# Mutating a minibinder against a bacterial nucleotidyltransferase

The target is a bacterial nucleotidyltransferase, or possibly one domain of it. Its binding site combines a hydrophobic helical face with neighboring strands and loops, bordered by charged side chains. The binder is a helical miniprotein of 73 residues. All structures and binding outcomes here are computed predictions, with no experimental measurement behind them.

Target sequence: MKRRDIVLEKLKDNAGELQRFHVSALSLFGSVVRGEEGPGSDVDLLVEFNEPVGMFTFIRLKNHLEKLLGAKVDLVTPEALKERLSDRILKEAIRAA

Starting binder sequence: SPPPRFPMSLRDIERMMASRELSDAEVIRRFKKNLFMFRDKSEALRFLAVFRAKESDPFIRRRYRLLYEAVAQ

In silico complex, binder last:
């Protein structure tokens, strides 16, 4: 079973817990989606919120996801993707929740 | 729903703080430009204090302190 499928299944199985963080969408992208991850690579997640959240809510969500996945998470919003300038990211992203 | 206001991920902030290619002045400028990602000045100061306290690398700890002083002004 590919690592991306394991990650996606964990996220989908636990999607109900994301509501307390005001999450409207969570998608997997990056090297895990492409099957190119190395040891210690972050799991790249794109998050969208249905209302404004503070920085500490954002940190708590990241920590929650790291605990769930047993891996380091790079949690980004769509605004952070503008700094990365990657249409590839938007095309490759797989919605988990 | 309103768009999220995090132009920098936590990983982006960590890279900036660890960067030997960016000057302290440039790091301060970039952090201050993005202060709107915090609810208010108090949240930003608390963030900087918490992350400095967790950090063991003296180079990175110093940067969190410089940012704290710059924001606190």
């Amino acid at each position: 079973m590919k690592r991306r499928d394991i990650v996606l299944e964990k996220l989908k199985d636990n999607a109900g817990e994301l509501q307390r963080f005001h999450v409207s969408a969570l998608s997997l992208f990056g090297s895990v989606v492409r099957g190119e991850e190395g040891p210690g690579s972050d799991v790249d997640l794109l998050v969208e919120f249905n209302e404004p959240v503070g920085m500490f809510t954002f940190i708590r969500l990241k920590n929650h996801l790291e605990k769930l996945l047993g891996a380091k998470v790079d949690l980004v919003t769509p605004e952070a993707l503008k700094e990365r300038l990657s249409d590839r990211i938007l095309k490759e992203a797989i919605r988990a929740a | 729903s309103p768009p999220p206001r995090f132009p920098m991920s936590l990983r982006d902030i960590e890279r900036m703080m660890a960067s030997r290619e960016l000057s302290d002045a440039e790091v301060i400028r970039r952090f201050k430009k993005n202060l709107f990602m915090f609810r208010d000045k108090s949240e930003a100061l608390r963030f900087l204090a918490v992350f400095r306290a967790k950090e063991s690398d003296p180079f990175i700890r110093r940067r969190y302190r410089l940012l704290y002083e710059a924001v606190a002004q």

In the starting model, binder Phe6, Leu10, Met37, Phe38, Phe47 and Phe51 cover the patch formed by target Met55, Phe56, Phe58 and Ile59. Binder Ser9, Arg11 and Asp12 face a polar edge made of target Asp42, Asp74 and Arg84. Every mutation is made in the binder and judged against the working design, the best one so far.

Design 1. The mutation p.Pro7Leu is predicted to be deleterious. Binder Pro7 lies in the N-terminal loop and only grazes target Glu79 and Ala80, yet with leucine the complex cannot be modelled reliably. Proline restricts the backbone, so it may help position its neighbor Phe6, which touches several target residues and forms a backbone hydrogen bond with target Thr77. The starting sequence remains the working design.

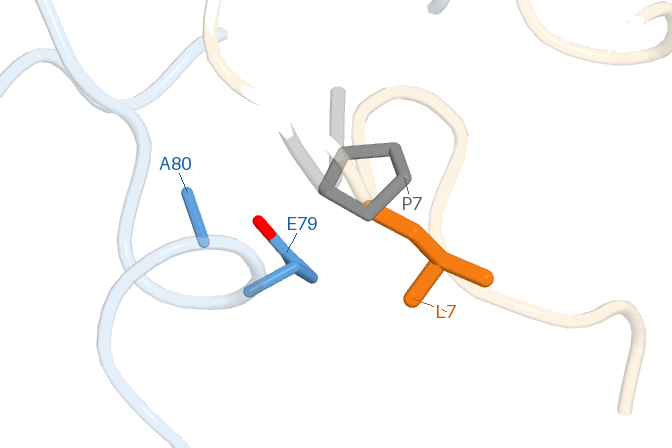
Binder p.Pro7Leu near target Glu79 and Ala80, with the old side chain in gray, the new one in orange and target residues in blue. Only one of the repeated predictions is pictured each time, with dashes for its possible hydrogen bonds; the description keeps to bonds found in a majority of the models.

Design 2. With p.Asp12Glu, computed binding goes down sharply. Asp12, in the binder's first helix, forms a salt bridge with target Arg84, and the variant has no dependable bound structure. Glutamate keeps the charge but adds a methylene group, which suggests that this pairing depends on reach as well as charge. Asp12 stays.

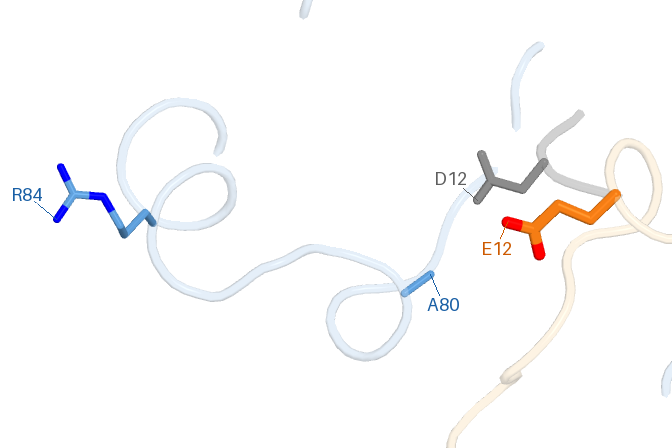
Binder p.Asp12Glu beside target Ala80 and Arg84.

Design 3. The calculation strongly disfavors p.Phe47Gln. From the binder's third helix, Phe47 rests against target Met55, Phe56 and Ile59, at the heart of the hydrophobic patch. Glutamine leaves the binding mode uncertain, probably because a flexible polar amide is a poor substitute for a broad ring among these nonpolar side chains. The mutation is dropped.

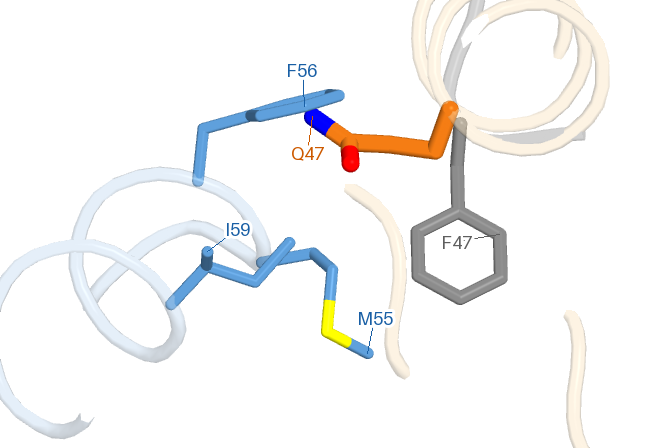
Binder p.Phe47Gln, overlaid on the working design's pose, with target Met55, Phe56 and Ile59.

Design 4. Introducing p.Ser9Leu is expected to reduce affinity greatly. Binder Ser9, just before the first helix, donates a hydrogen bond to target Asp74. Leucine cannot make that bond and would bring nonpolar bulk up to a carboxylate, which may be why no convincing complex emerges. Serine is retained.

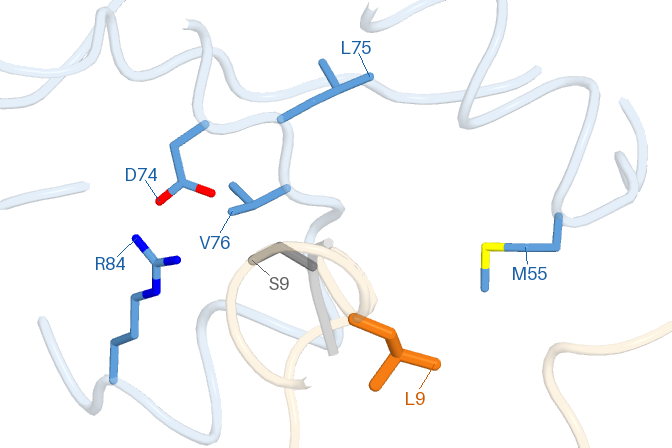
Binder p.Ser9Leu, overlaid on the working design's pose, near target Met55, Asp74, Val76 and Arg84.

Design 5. Together, p.Met37Gln, p.Arg39Glu and p.Arg46Leu come out far behind in the prediction. Binder Met37, in the second helix, touches target Met55; Arg39, in the following loop, meets target Gly54; and Arg46, in the third helix, lies against target Phe56. The variant cannot be placed with confidence. Making a hydrophobic contact polar, reversing a charge or taking arginine away from an aromatic ring could each be costly, but their effects cannot be separated. None is kept.

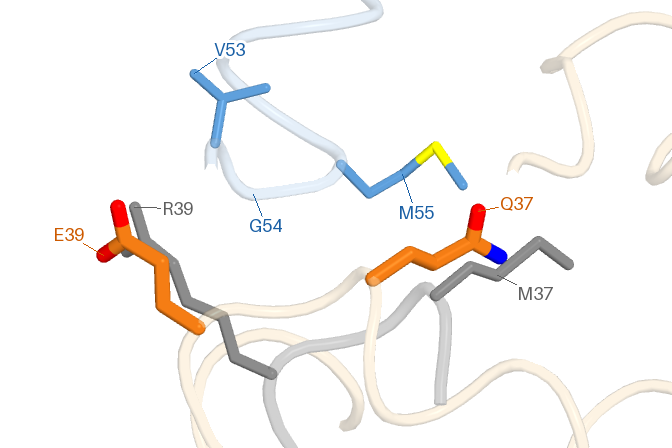
Binder p.Met37Gln and p.Arg39Glu near target Val53, Gly54 and Met55.

Design 6. Combining p.Leu10Met, p.Arg46Asp and p.Phe51Tyr is predicted to be highly deleterious. In the working design, binder Leu10 nestles against target Phe58, Ile59 and Lys62, while binder Arg46 contacts target Phe56 and binder Phe51 contacts target Ile59. No reliable arrangement is found for the variant. A short, negative aspartate seems ill suited to an aromatic partner, although methionine's flexibility or tyrosine's hydroxyl could also be responsible. All three are discarded.

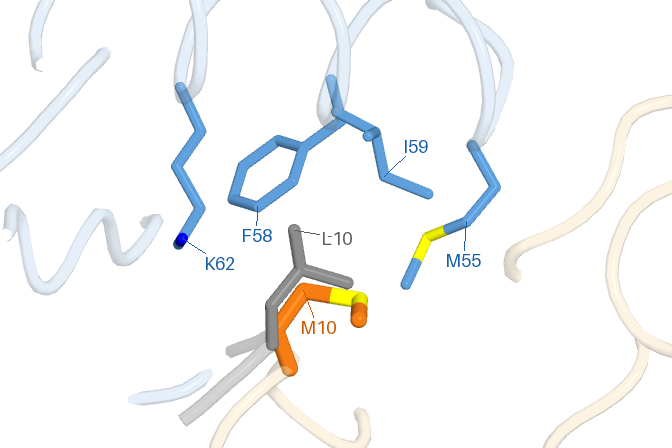
Binder p.Leu10Met with target Met55, Phe58, Ile59 and Lys62.

Design 7. The mutation p.Arg20Pro is expected to enhance affinity. Position 20 lies in the loop after the binder's first helix, and neither residue makes a lasting contact with the target. Elsewhere, binder Arg5 gains a hydrogen bond to the backbone of target Val53, and binder Phe6 loses contact with target Gly54. Proline may stiffen the loop, but any such effect is indirect. This becomes the working design.

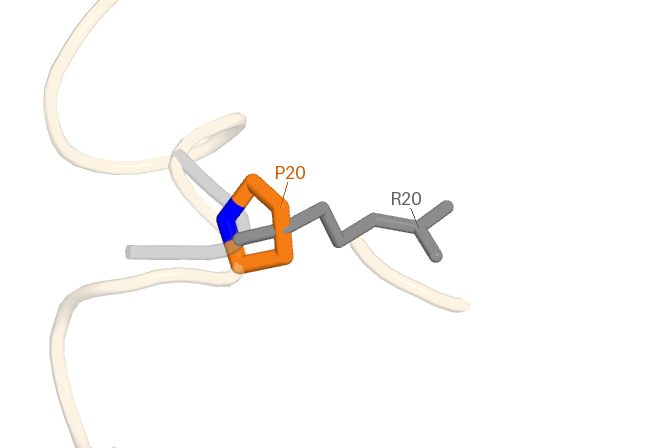
Binder p.Arg20Pro, with no target residue close enough to be drawn.

Design 8. The prediction for p.Phe47Tyr is essentially neutral. Tyrosine covers the same target residues as phenylalanine: Met55, Phe56 and Ile59. Among the shifts elsewhere, binder Pro3 reaches target Pro52 and binder Arg15 pairs with target Asp74, while binder Arg5 loses its hydrogen bond to target Val53. Set beside the glutamine result, this suggests that position 47 needs an aromatic ring and tolerates a hydroxyl on it. The working design keeps Phe47.

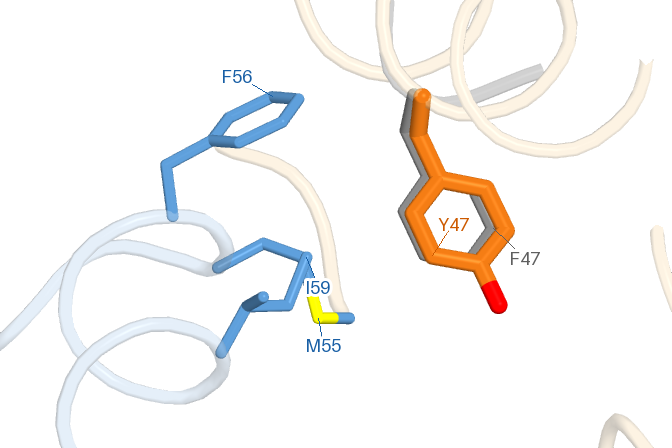
Binder p.Phe47Tyr against target Met55, Phe56 and Ile59.

Design 9. With p.Arg11Asn, p.Arg39Tyr and p.Phe47Tyr, computed binding goes up markedly. In the first helix, binder Arg11 had touched target Asp74 and formed a salt bridge with target Asp42. Asn11 still touches Asp74 and now hydrogen bonds to target Asp42, Lys62 and the backbone of Val73. Its compact amide can both donate and accept hydrogen bonds, which plausibly suits this mixed polar surface. Binder Tyr39 extends the old contact with target Gly54 to Val53 and hydrogen bonds to the Gly54 backbone, while Tyr47 keeps the same partners. Binder Glu14 also gains a salt bridge with target Lys72, and binder Pro3 meets target Pro52, although binder Arg5 and Glu43 lose hydrogen bonds to the target backbone. Tyr47 was neutral alone, which points toward the other two mutations without isolating either. All three enter the working design.

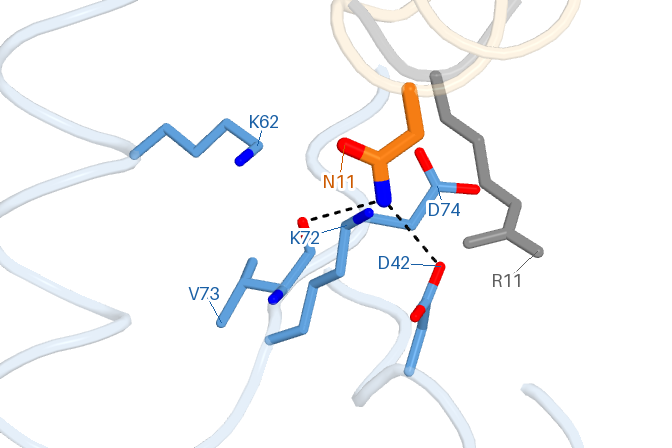
Binder p.Arg11Asn among target Asp42, Lys62, Lys72, Val73 and Asp74.

Design 10. In this new background, p.Pro7Leu is strongly disfavored by the calculation. Binder Pro7 only brushes target Glu79, Ala80 and Glu83, and leucine again leaves the complex unresolved. The same direction in two backgrounds supports the inference that proline shapes the loop, though a larger hydrophobic group may also fit poorly beside the glutamates. Pro7 stays.

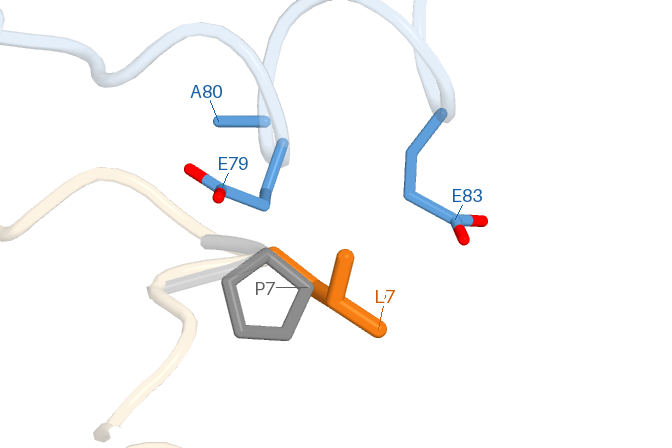
Binder p.Pro7Leu near target Glu79, Ala80 and Glu83.

Design 11. A large drop in affinity is expected from p.Pro3Glu. Near the binder's N terminus, Pro3 lies against target Pro52, a small ring-to-ring contact. Glutamate yields no trustworthy binding mode, perhaps because it both frees the backbone and puts a charge against a nonpolar partner. The working design is unchanged.

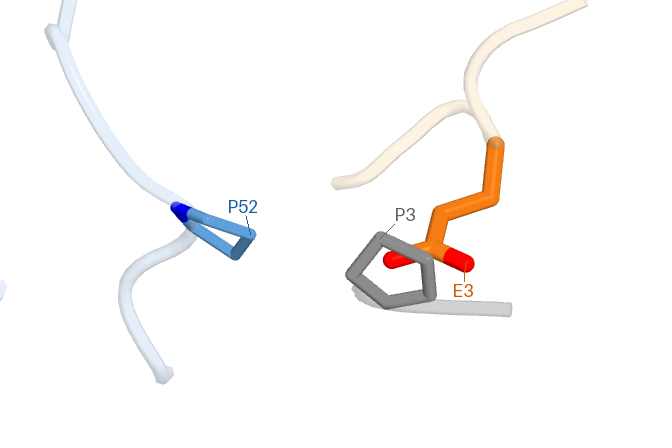
Binder p.Pro3Glu, overlaid on the working design's pose, beside target Pro52.

Design 12. The variant carrying p.Phe59Arg comes out ahead in the prediction. Binder position 59 is in the fourth helix and has no persistent target contact before or after the mutation. The only gain at the interface is that binder Phe6 touches target Gly54 again. Arginine may suit the binder's own surface better, but the contacts do little to explain the result. Arg59 joins the working design.

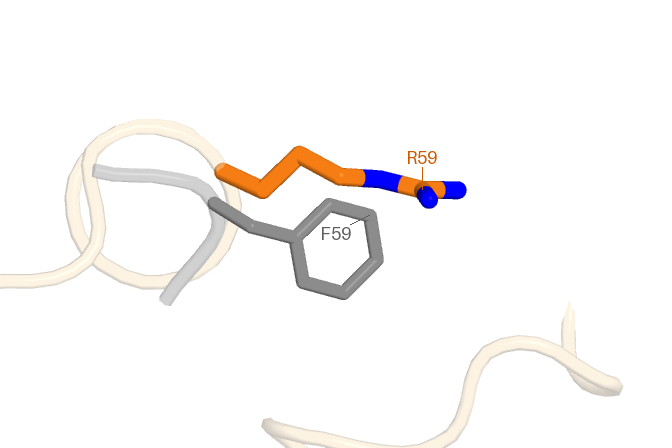
Binder p.Phe59Arg, with no target residue near enough to appear.

Design 13. Computed binding falls steeply with p.Pro4Ala, p.Pro7Val and p.Glu43Arg. Binder Pro4 makes glancing contact with target Val53 and Gly54, as binder Pro7 does with target Glu79, Ala80 and Glu83. Binder Glu43, in the third helix, leans on target Phe56. The variant's placement is uncertain. Losing two prolines could loosen the N-terminal loop, but the charge reversal at position 43 may matter too. The set is not carried forward.

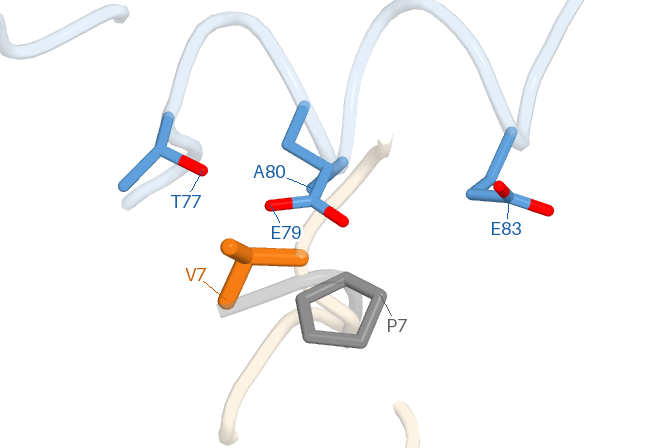
Binder p.Pro7Val, overlaid on the working design's pose, with target Thr77, Glu79, Ala80 and Glu83.

Design 14. The mutation p.Tyr39Lys leaves predicted affinity about the same. Binder Tyr39 lies across target Val53 and Gly54, whereas lysine only skims Gly54, and binder Phe6 loses its own contact with that glycine. Since less contact costs so little, the tyrosine ring appears dispensable here. With no gain to adopt, the working design keeps Tyr39.

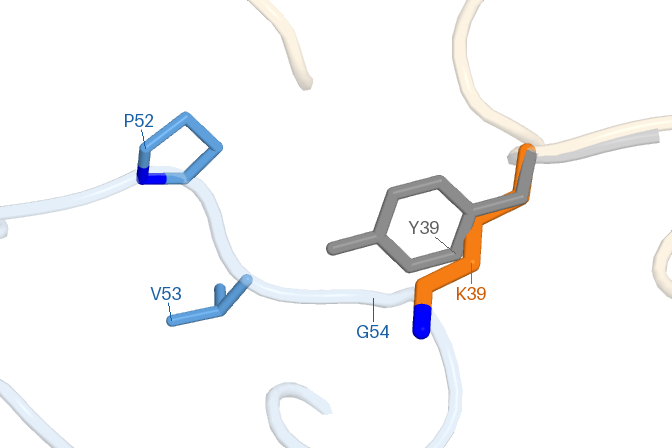
Binder p.Tyr39Lys near target Pro52, Val53 and Gly54.

Design 15. The combination of p.Pro7Trp, p.Phe36Ala and p.Glu43Val is predicted to be severely deleterious. Bulky tryptophan replaces the binder proline that skirts target Glu79, Ala80 and Glu83, and valine replaces the binder glutamate next to target Phe56. Binder Phe36, in the second helix, has no regular target contact but may support the fold. No credible complex results. This fits the earlier losses at position 7, although any of the three mutations could contribute, and none is retained.

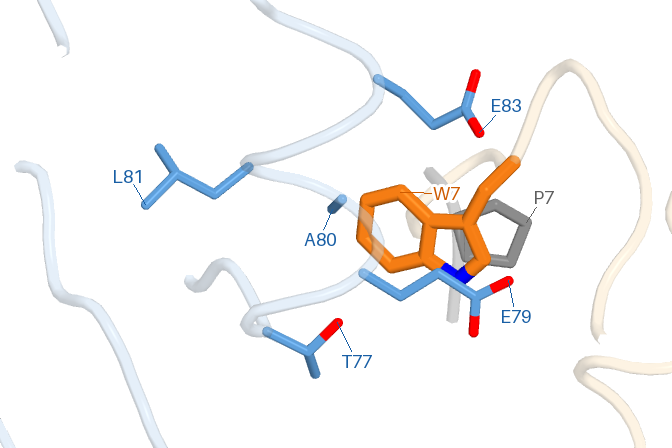
Binder p.Pro7Trp, overlaid on the working design's pose, near target Thr77, Glu79, Ala80, Leu81 and Glu83.

Design 16. With p.Tyr39Met, the design comes out well behind in the prediction. Binder Tyr39 contacts target Val53 and Gly54, and the methionine variant has no well-defined pose. Loss of the ring is an insufficient reason, because lysine was tolerated. Arginine, tyrosine and lysine all have a tip that can donate hydrogen bonds, which methionine lacks, but the contacts do not establish this as the cause. Tyr39 stays.

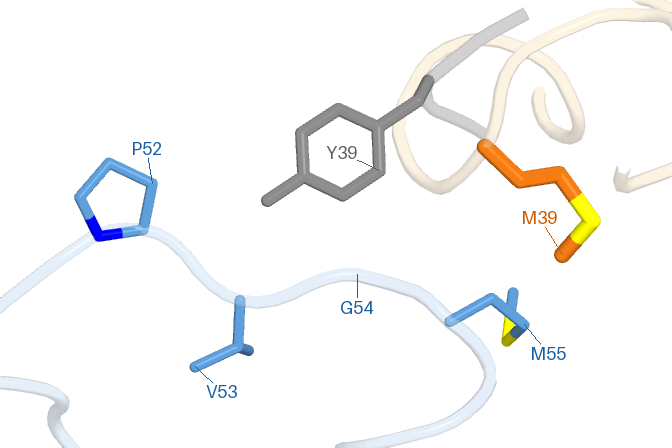
Binder p.Tyr39Met, overlaid on the working design's pose, with target Pro52, Val53, Gly54 and Met55.

The best overall is design 12, which carries p.Arg11Asn, p.Arg20Pro, p.Arg39Tyr, p.Phe47Tyr and p.Phe59Arg. Its interface is modelled with confidence, and its predicted binding is far better than that of the starting design.

Final binder sequence: SPPPRFPMSLNDIERMMASPELSDAEVIRRFKKNLFMFYDKSEALRYLAVFRAKESDPRIRRRYRLLYEAVAQ

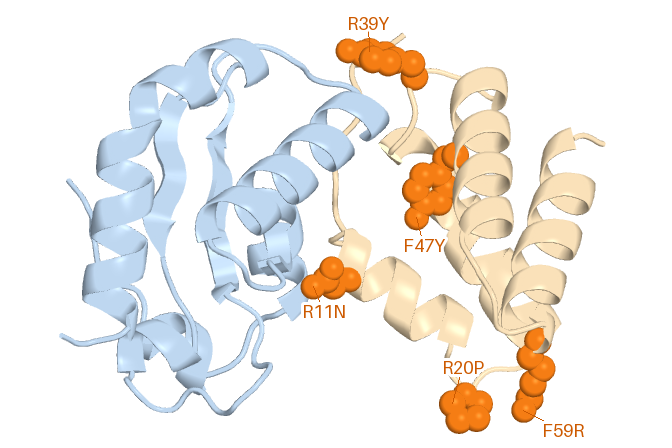
The whole final complex, with the target in pale blue, the binder in pale orange and side chains that differ from the start as orange spheres.

For this target, the predictions favor a hydrophobic cover over Met55, Phe56, Phe58 and Ile59. Binder Phe6, Leu10, Met37, Phe38, Val50 and Phe51 supply it, together with phenylalanine or tyrosine at position 47. Binder Glu43 and Arg46 flank target Phe56, though neither was tested alone.

Along the polar edge, the predictions favor short, well-matched side chains: binder Ser9 hydrogen bonding to target Asp74 and Arg84, and binder Asp12 pairing with Arg84. The best design also has Asn11 bonded to target Asp42 and the Val73 backbone, and Glu14 paired with target Lys72. Binder position 39, beside target Gly54, accepts tyrosine or lysine. Prolines are favored at binder positions 3 and 7 and, away from the interface, so are Pro20 and Arg59.

The calculation argues against replacing those N-terminal prolines, putting hydrophobic bulk at binder position 9, lengthening Asp12, placing methionine at position 39 or exchanging the ring at position 47 for a polar amide.